The surface our binder covers belongs to a DUF6894 domain-containing protein from Methylobacterium. It combines hydrophobic side chains from strands and helices, a loop rich in acidic residues, and an arginine on a helix.

Here is the target: MPRFFFHLRHAPGPDGLARDPEGDALPGPGEARAHALAIARGLIARTRVHAVRDWFACTFEVTDEDDRPVMAVPFSDTVMADED

And here is our starting design, a 70-residue helical minibinder: SAARYHLRIIMALVFEKAYRRYADEPERLEELVEKAAIRIEKRFEEGGPSAISSAADVKRVFDEVVRENQ

Backbone model:
Amino acid sequence: MPRFFFHLRHAPGPDGLARDPEGDALPGPGEARAHALAIARGLIARTRVHAVRDWFACTFEVTDEDDRPVMAVPFSDTVMADED
Amino acid sequence: SAARYHLRIIMALVFEKAYRRYADEPERLEELVEKAAIRIEKRFEEGGPSAISSAADVKRVFDEVVRENQ
Repeated sequence: MPRFFFHLRHAPGPDGLARDPEGDALPGPGEARAHALAIARGLIARTRVHAVRDWFACTFEVTDEDDRPVMAVPFSDTVMADED
Repeated sequence: SAARYHLRIIMALVFEKAYRRYADEPERLEELVEKAAIRIEKRFEEGGPSAISSAADVKRVFDEVVRENQ
């Protein structure tokens, strides 16, 4: 089962990317997108605990095991998913 | 500081994945996360980004806390 890494982009440059050290084994890119949105919703829901200013400006930069880009999932997509 | 903000982002990510992985033990996980957060913040206060700066560093501290509380 392929492994996807959900790196969190919160600012430009290498110091603005929180790299995912473990990744998650998921069947494919559709599941990876769903997983990214689920993590993003959890982070947003716990925002008061973490004191992060604006999760909606963040993006998951998802890669495979070879560090190749698979997709970008903006945290703002969590809002659009509820309206479909 | 920028380094402290980055560390907060990393902690949020690492702990959120732990919450999802250990969803069947929520009270225990909350205790472990709180203990790990205190330890991480203390290491950053004492040594700055050279002491703790990456998701691997944060994960390592979380794993230490888990082992100590088995």

Every structure and binding outcome here comes from prediction, and none from measurement.

The binder's first helix makes most of the contacts. Its I9 and L13 rest against target L8, its E16 forms a salt bridge with target R46, and its K17 pairs with target D20 and D24. From the third helix, A55 and K59 reach target P21 and E22. We compare each candidate with its parent, the best design up to that point.

## Candidate 1

E16→D + A55→V on the binder leaves predicted binding about level with the parent. Aspartate, one carbon shorter than glutamate, loses target G42 but keeps L43 and the salt bridge to R46. Valine adds target A18, while binder K17 trades its partners D20 and D24 for E22. These shifts may offset each other, and we keep the starting design.

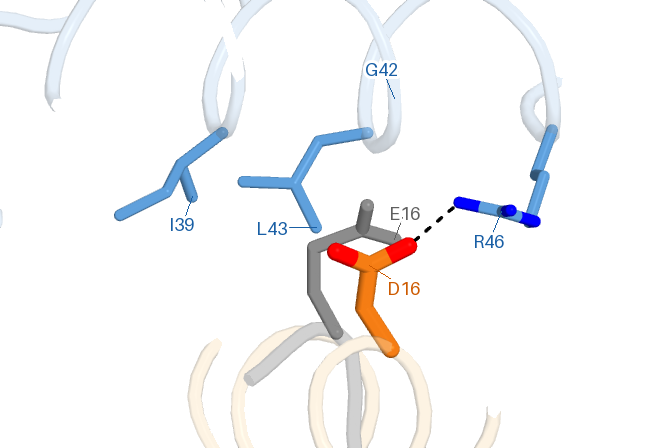
E16→D near target I39, G42, L43 and R46, with the old side chain gray, the new one orange and target residues blue. In every panel, a dashed line is a polar contact in that particular model; the text counts only contacts that most of the models share.

## Candidate 2

Variant E16→D + R20→K is predicted to lower affinity. Aspartate again loses target G42, and the lysine gives up A38, only grazing H35 and I39. Binder I10 and L13 also lose target A18 and F60, respectively. Since the same aspartate is tolerated in candidate 1, suspicion falls on the lysine or the combination.

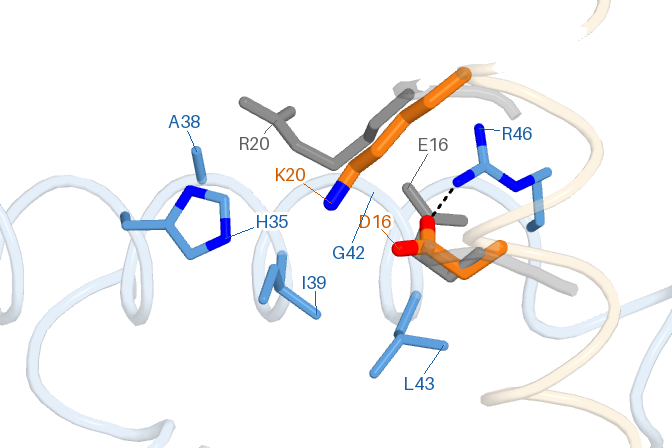
E16→D + R20→K beside target H35, A38, I39 and R46.

## Candidate 3

For I9→V + L13→Y, the predicted change in binding is an increase. Tyrosine keeps leucine's contacts with target L8 and F60, adds I39, and hydrogen-bonds to the backbone of F6. The smaller valine simply loses target V52. A ring for the hydrophobic patch and a hydroxyl for the strand's backbone make tyrosine a plausible contributor, though we cannot separate the two substitutions. Both go into the new parent.

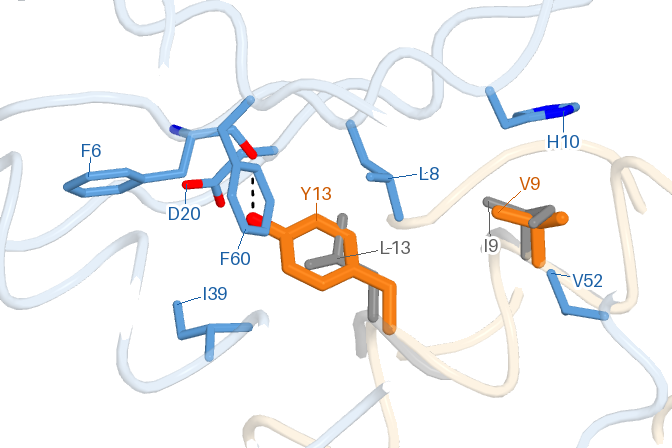
I9→V + L13→Y among target F6, L8, H10, V52 and F60.

## Candidate 4

H6→R + K17→R on the binder takes predicted binding up from the parent. R17 keeps the salt bridges to target D20 and D24 and touches I39, which binder Y13 now leaves. Arginine's broad guanidinium group may suit that pair of carboxylates. R6 lies against target H10 and D15 but loses histidine's hydrogen bonds, so its contacts show no obvious advantage. We carry both substitutions forward.

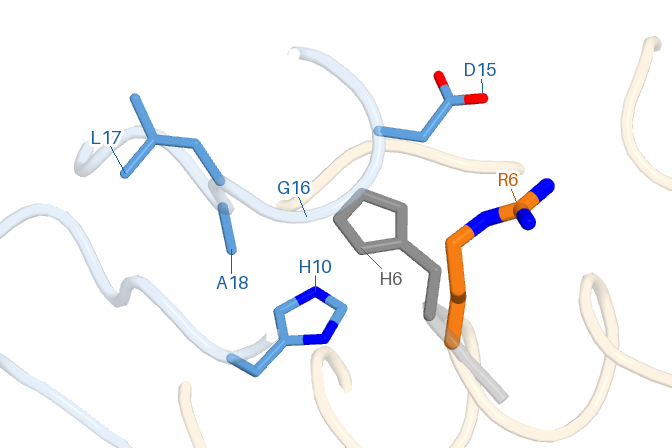
H6→R beside target H10, D15 and A18.

## Candidate 5

Variant R8→N + Y19→R is expected to preserve affinity. Asparagine finds target A51, where arginine had no stable partner. R19 still lies against target R46, now bringing two positive charges together. Any repulsion seems small or compensated, and the parent stays.

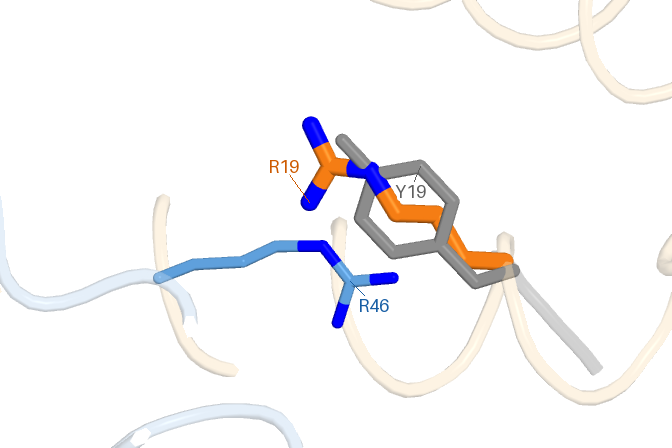
Y19→R next to target R46.

## Candidate 6

For Y19→L + A56→E, the computed change in binding is essentially none. Leucine takes over the contact with target R46, suggesting that a ring is unnecessary there. Binder position 56 only brushes target P21, as either alanine or glutamate. We adopt neither substitution.

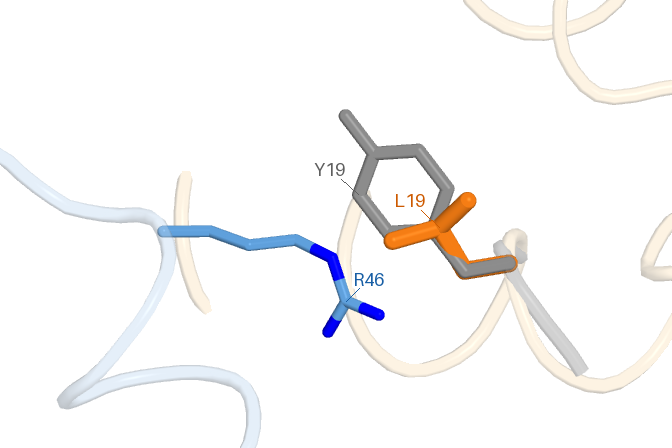
Y19→L alongside target R46.

## Candidate 7

A12→W + E16→W on the binder sends predicted binding far below the parent. Position 12 moves from target W55 to H50. W16 spreads over target I39, G42, L43 and R46, but cannot form glutamate's salt bridge. Touching more surface apparently fails to repay the lost charge pair, the added bulk, or both.

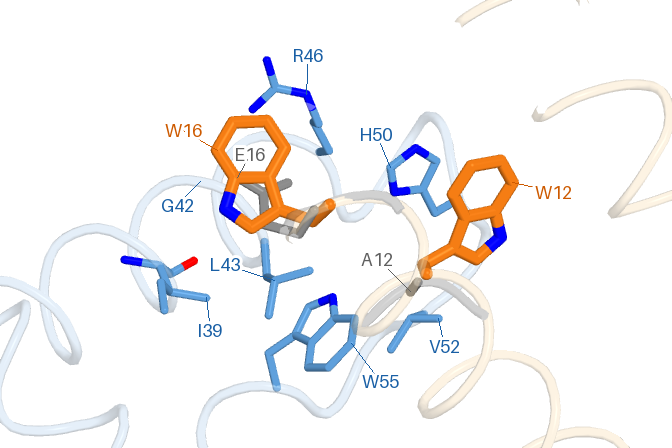
A12→W + E16→W near target L43, R46, H50 and W55.

## Candidate 8

Variant Y13→W + K59→I is predicted to lower affinity sharply. Tryptophan keeps target L8 and F60 and reaches loop residues A18, R19 and D20, but the hydrogen bond to F6 disappears. Isoleucine contacts target P21 and E22 while removing a positive charge beside the acidic loop. The missing hydrogen bond is a likely cost, though either substitution could contribute.

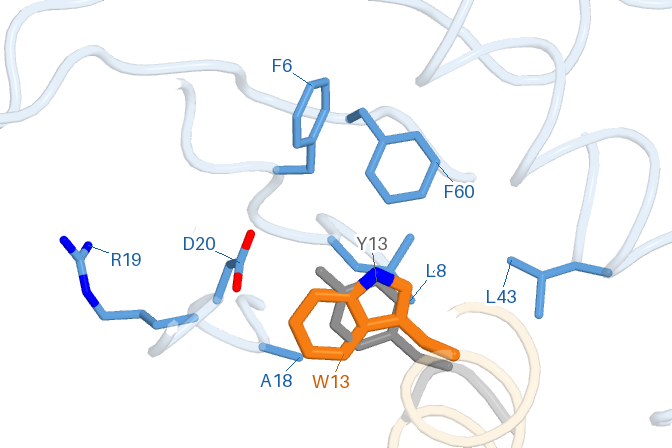
Y13→W among target F6, L8, A18, D20 and F60.

## Candidate 9

For Y13→L + R17→K, the modelled change in binding is a decrease. Both positions return to their starting residues. Leucine loses the hydrogen bond to target F6, and lysine keeps both salt bridges but loses I39. Because binder V9 and R6 remain, we can infer that Y13, R17 or both matter in their own right.

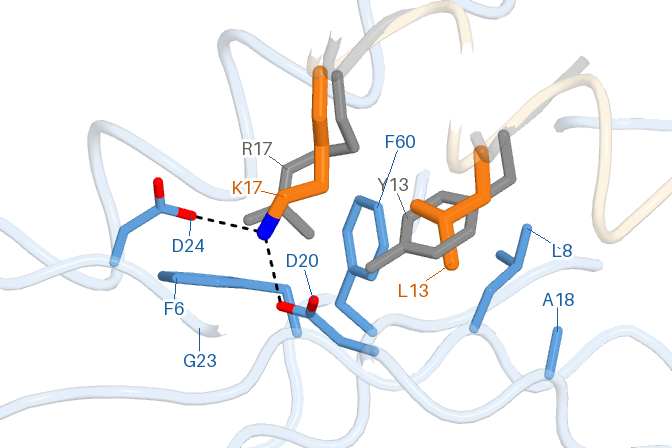
Y13→L + R17→K beside target F6, L8, D20 and D24.

## Candidate 10

A12→N + R17→I on the binder brings predicted binding down from the parent. Isoleucine still touches target I39 but offers no charge to D20 and D24. Asparagine keeps target W55, placing a polar amide where a methyl group sat. The lost salt bridges are the most visible explanation.

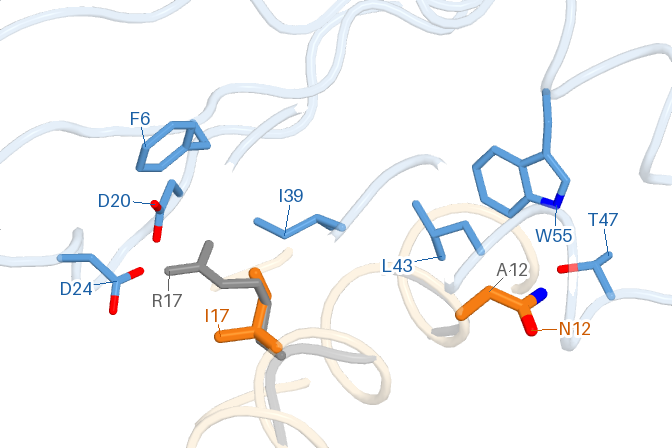
A12→N + R17→I near target D20, D24, I39 and W55.

## Candidate 11

Variant E16→L + R20→T is expected to weaken affinity greatly. Leucine covers target I39, G42 and L43 but forfeits the salt bridge to R46, and the short threonine loses H35. As in candidate 7, hydrophobic contact seems a poor replacement for the charge pair, although threonine may share the blame.

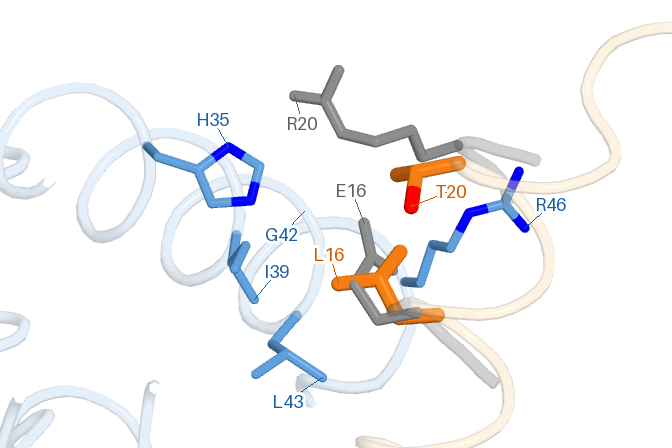
E16→L + R20→T beside target H35, I39, L43 and R46.

## Candidate 12

For A12→L + E16→D, the predicted change in binding is a large decrease. Leucine stays on target W55, and aspartate keeps R46 while losing G42. Binder R17 leaves target I39, though it and R20 gain hydrogen bonds to the target backbone. Leucine may crowd the interface, but the contacts don't explain so large a drop.

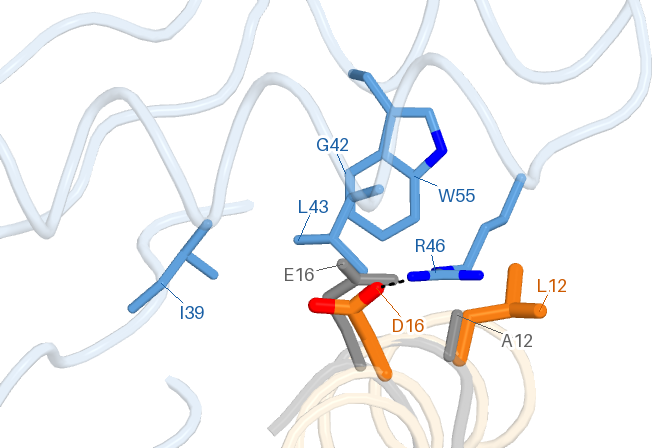
A12→L + E16→D near target G42, L43, R46 and W55.

## Candidate 13

E16→P + R20→K on the binder puts predicted binding far below the parent. The complex cannot be modelled reliably, so we have no new contacts to interpret. Proline removes the charge that pairs with target R46 and, lacking a backbone NH, probably disturbs the binder's first helix.

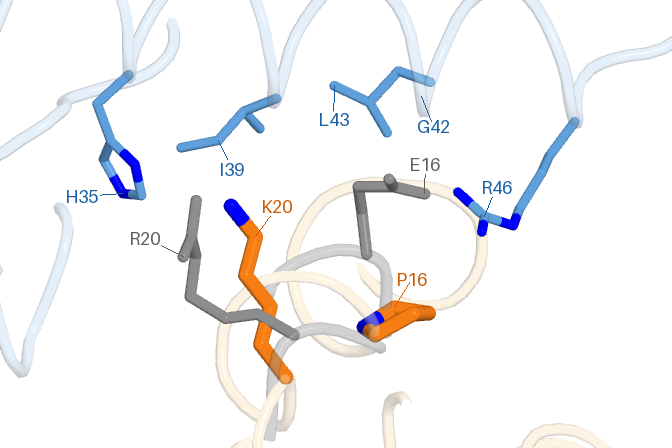
E16→P + R20→K overlaid on the parent's pose, near target H35, L43 and R46.

## Candidate 14

Variant Y13→I + Y19→E is computed to lower affinity. Isoleucine retains target F60 but loses L8 and the hydrogen bond to F6. Glutamate gains salt bridges to target R46 and R48. Those attractive pairs apparently cannot make up for the losses at binder position 13.

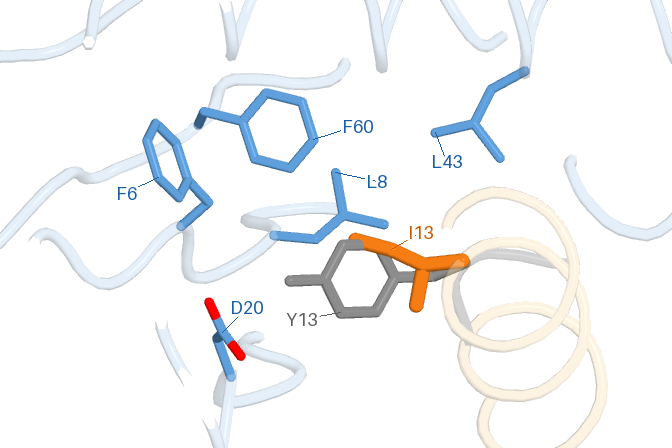
Y13→I among target F6, L8 and F60.

## Candidate 15

For E16→D + Y19→I, the expected change in binding is a large decrease. Both positions still contact target R46, and the evident loss is just G42, which hardly explains the result. Aspartate is tolerated in candidate 1, so its cost may depend on the parent or on the accompanying isoleucine, whose branching is less suited to a helix than leucine's.

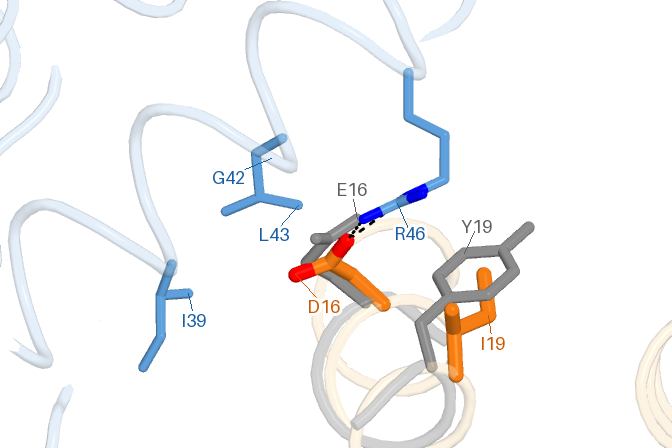
E16→D + Y19→I beside target G42, L43 and R46.

## Candidate 16

Y5→H + R17→H on the binder moves predicted binding down from the parent. Position 5 loses its hydrogen bond and packing with target D54. H17 keeps target I39 but, being shorter and mostly neutral, bridges neither D20 nor D24. Either loss could account for the decline.

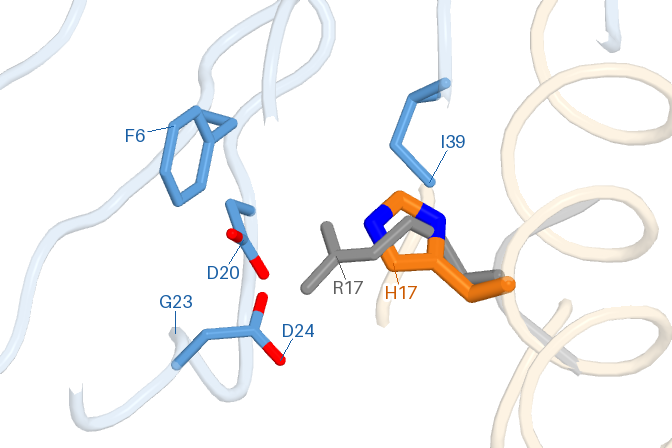
R17→H near target D20, D24 and I39.

## Candidate 17

Variant R6→L + R17→E is predicted to reduce affinity severely. No trustworthy binding arrangement emerges, so we reason from the parent. Glutamate would face target D20 and D24 with their own charge, and leucine would remove a positive charge near D15. Repulsion from the acidic loop is a reasonable guess.

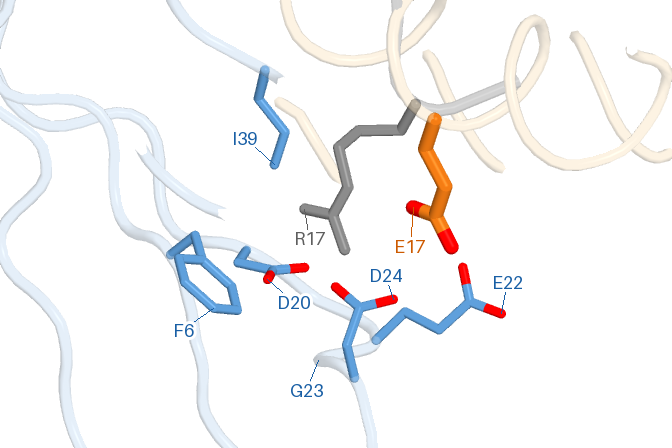
R17→E overlaid on the parent's pose, near target D20, E22 and D24.

## Candidate 18

For Y19→F + K59→L, the modelled change in binding is negligible. Phenylalanine stays against target R46, and leucine against E22. Neither the tyrosine's hydroxyl nor the lysine's charge appears essential, which also points toward tryptophan as the trouble in candidate 8. The parent is retained.

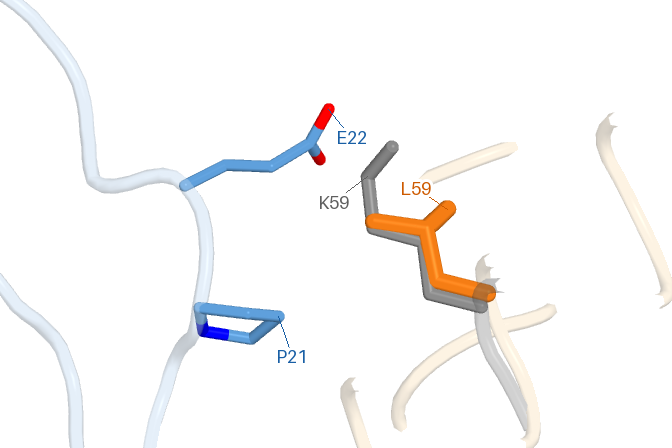
K59→L beside target P21 and E22.

## Candidate 19

E16→G + R17→Y on the binder lowers predicted binding relative to the parent. Glycine loses the salt bridge to target R46, scarcely reaches L43, and may loosen the helix. Tyrosine contacts target F6 and I39 and hydrogen-bonds to D24 and H35, but arginine's salt bridges are gone. The new contacts seem insufficient to cover these losses.

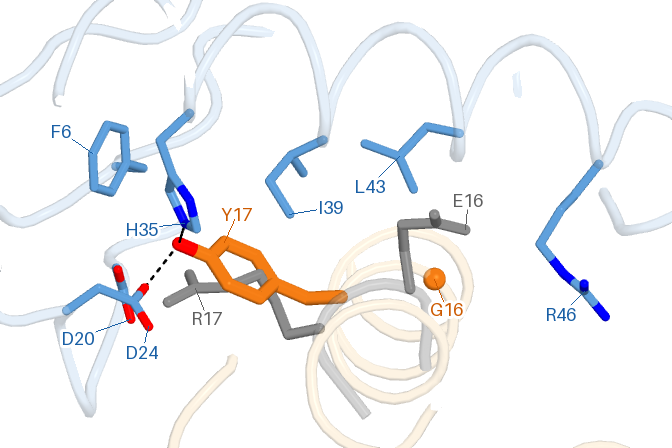
E16→G + R17→Y among target D20, D24, H35, L43 and R46.

## The design and its target

Our best predicted design is candidate 4, carrying H6→R + I9→V + L13→Y + K17→R, and its interface is modelled with confidence.

Here is its sequence: SAARYRLRVIMAYVFERAYRRYADEPERLEELVEKAAIRIEKRFEEGGPSAISSAADVKRVFDEVVRENQ

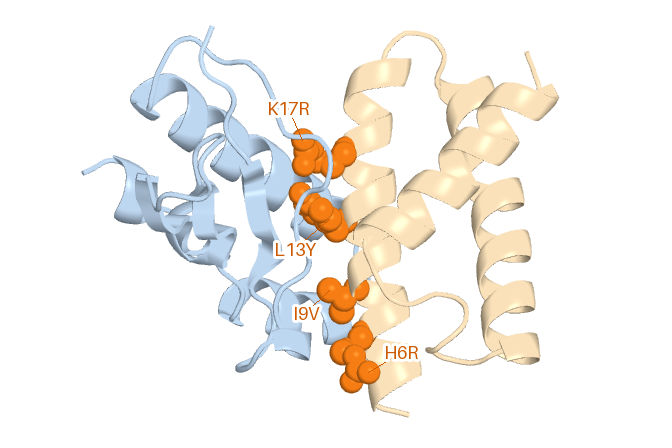
The final complex, with the target pale blue, the binder pale orange, and side chains that differ from the start as orange spheres.

So what does this target want? The predictions favor a first helix built around binder positions 13, 16 and 17, with the caution that substitutions always come in pairs here. At 13, they favor tyrosine, which covers target L8 and F60 while hydrogen-bonding to the backbone of F6. At 16, they favor glutamate, long enough to lie across target G42 and L43 while pairing with R46. At 17, they favor a positive charge for target D20 and D24, with arginine also reaching I39.

Around that core, the best design keeps a small alanine at 12 against target W55, with binder Y5, R6, V9 and R20 making supporting contacts whose separate value is unresolved. Binder positions 19 and 59 look more forgiving, though no replacement there comes with a predicted gain.

The predictions disfavor candidates that remove the charge at 16 or 17, reverse it at 17, replace the tyrosine at 13, enlarge 12, or put proline or glycine at 16. Even shortening 16 to aspartate is risky. Above all, they favor keeping the matched charges and the backbone hydrogen bond over simply touching more of the target.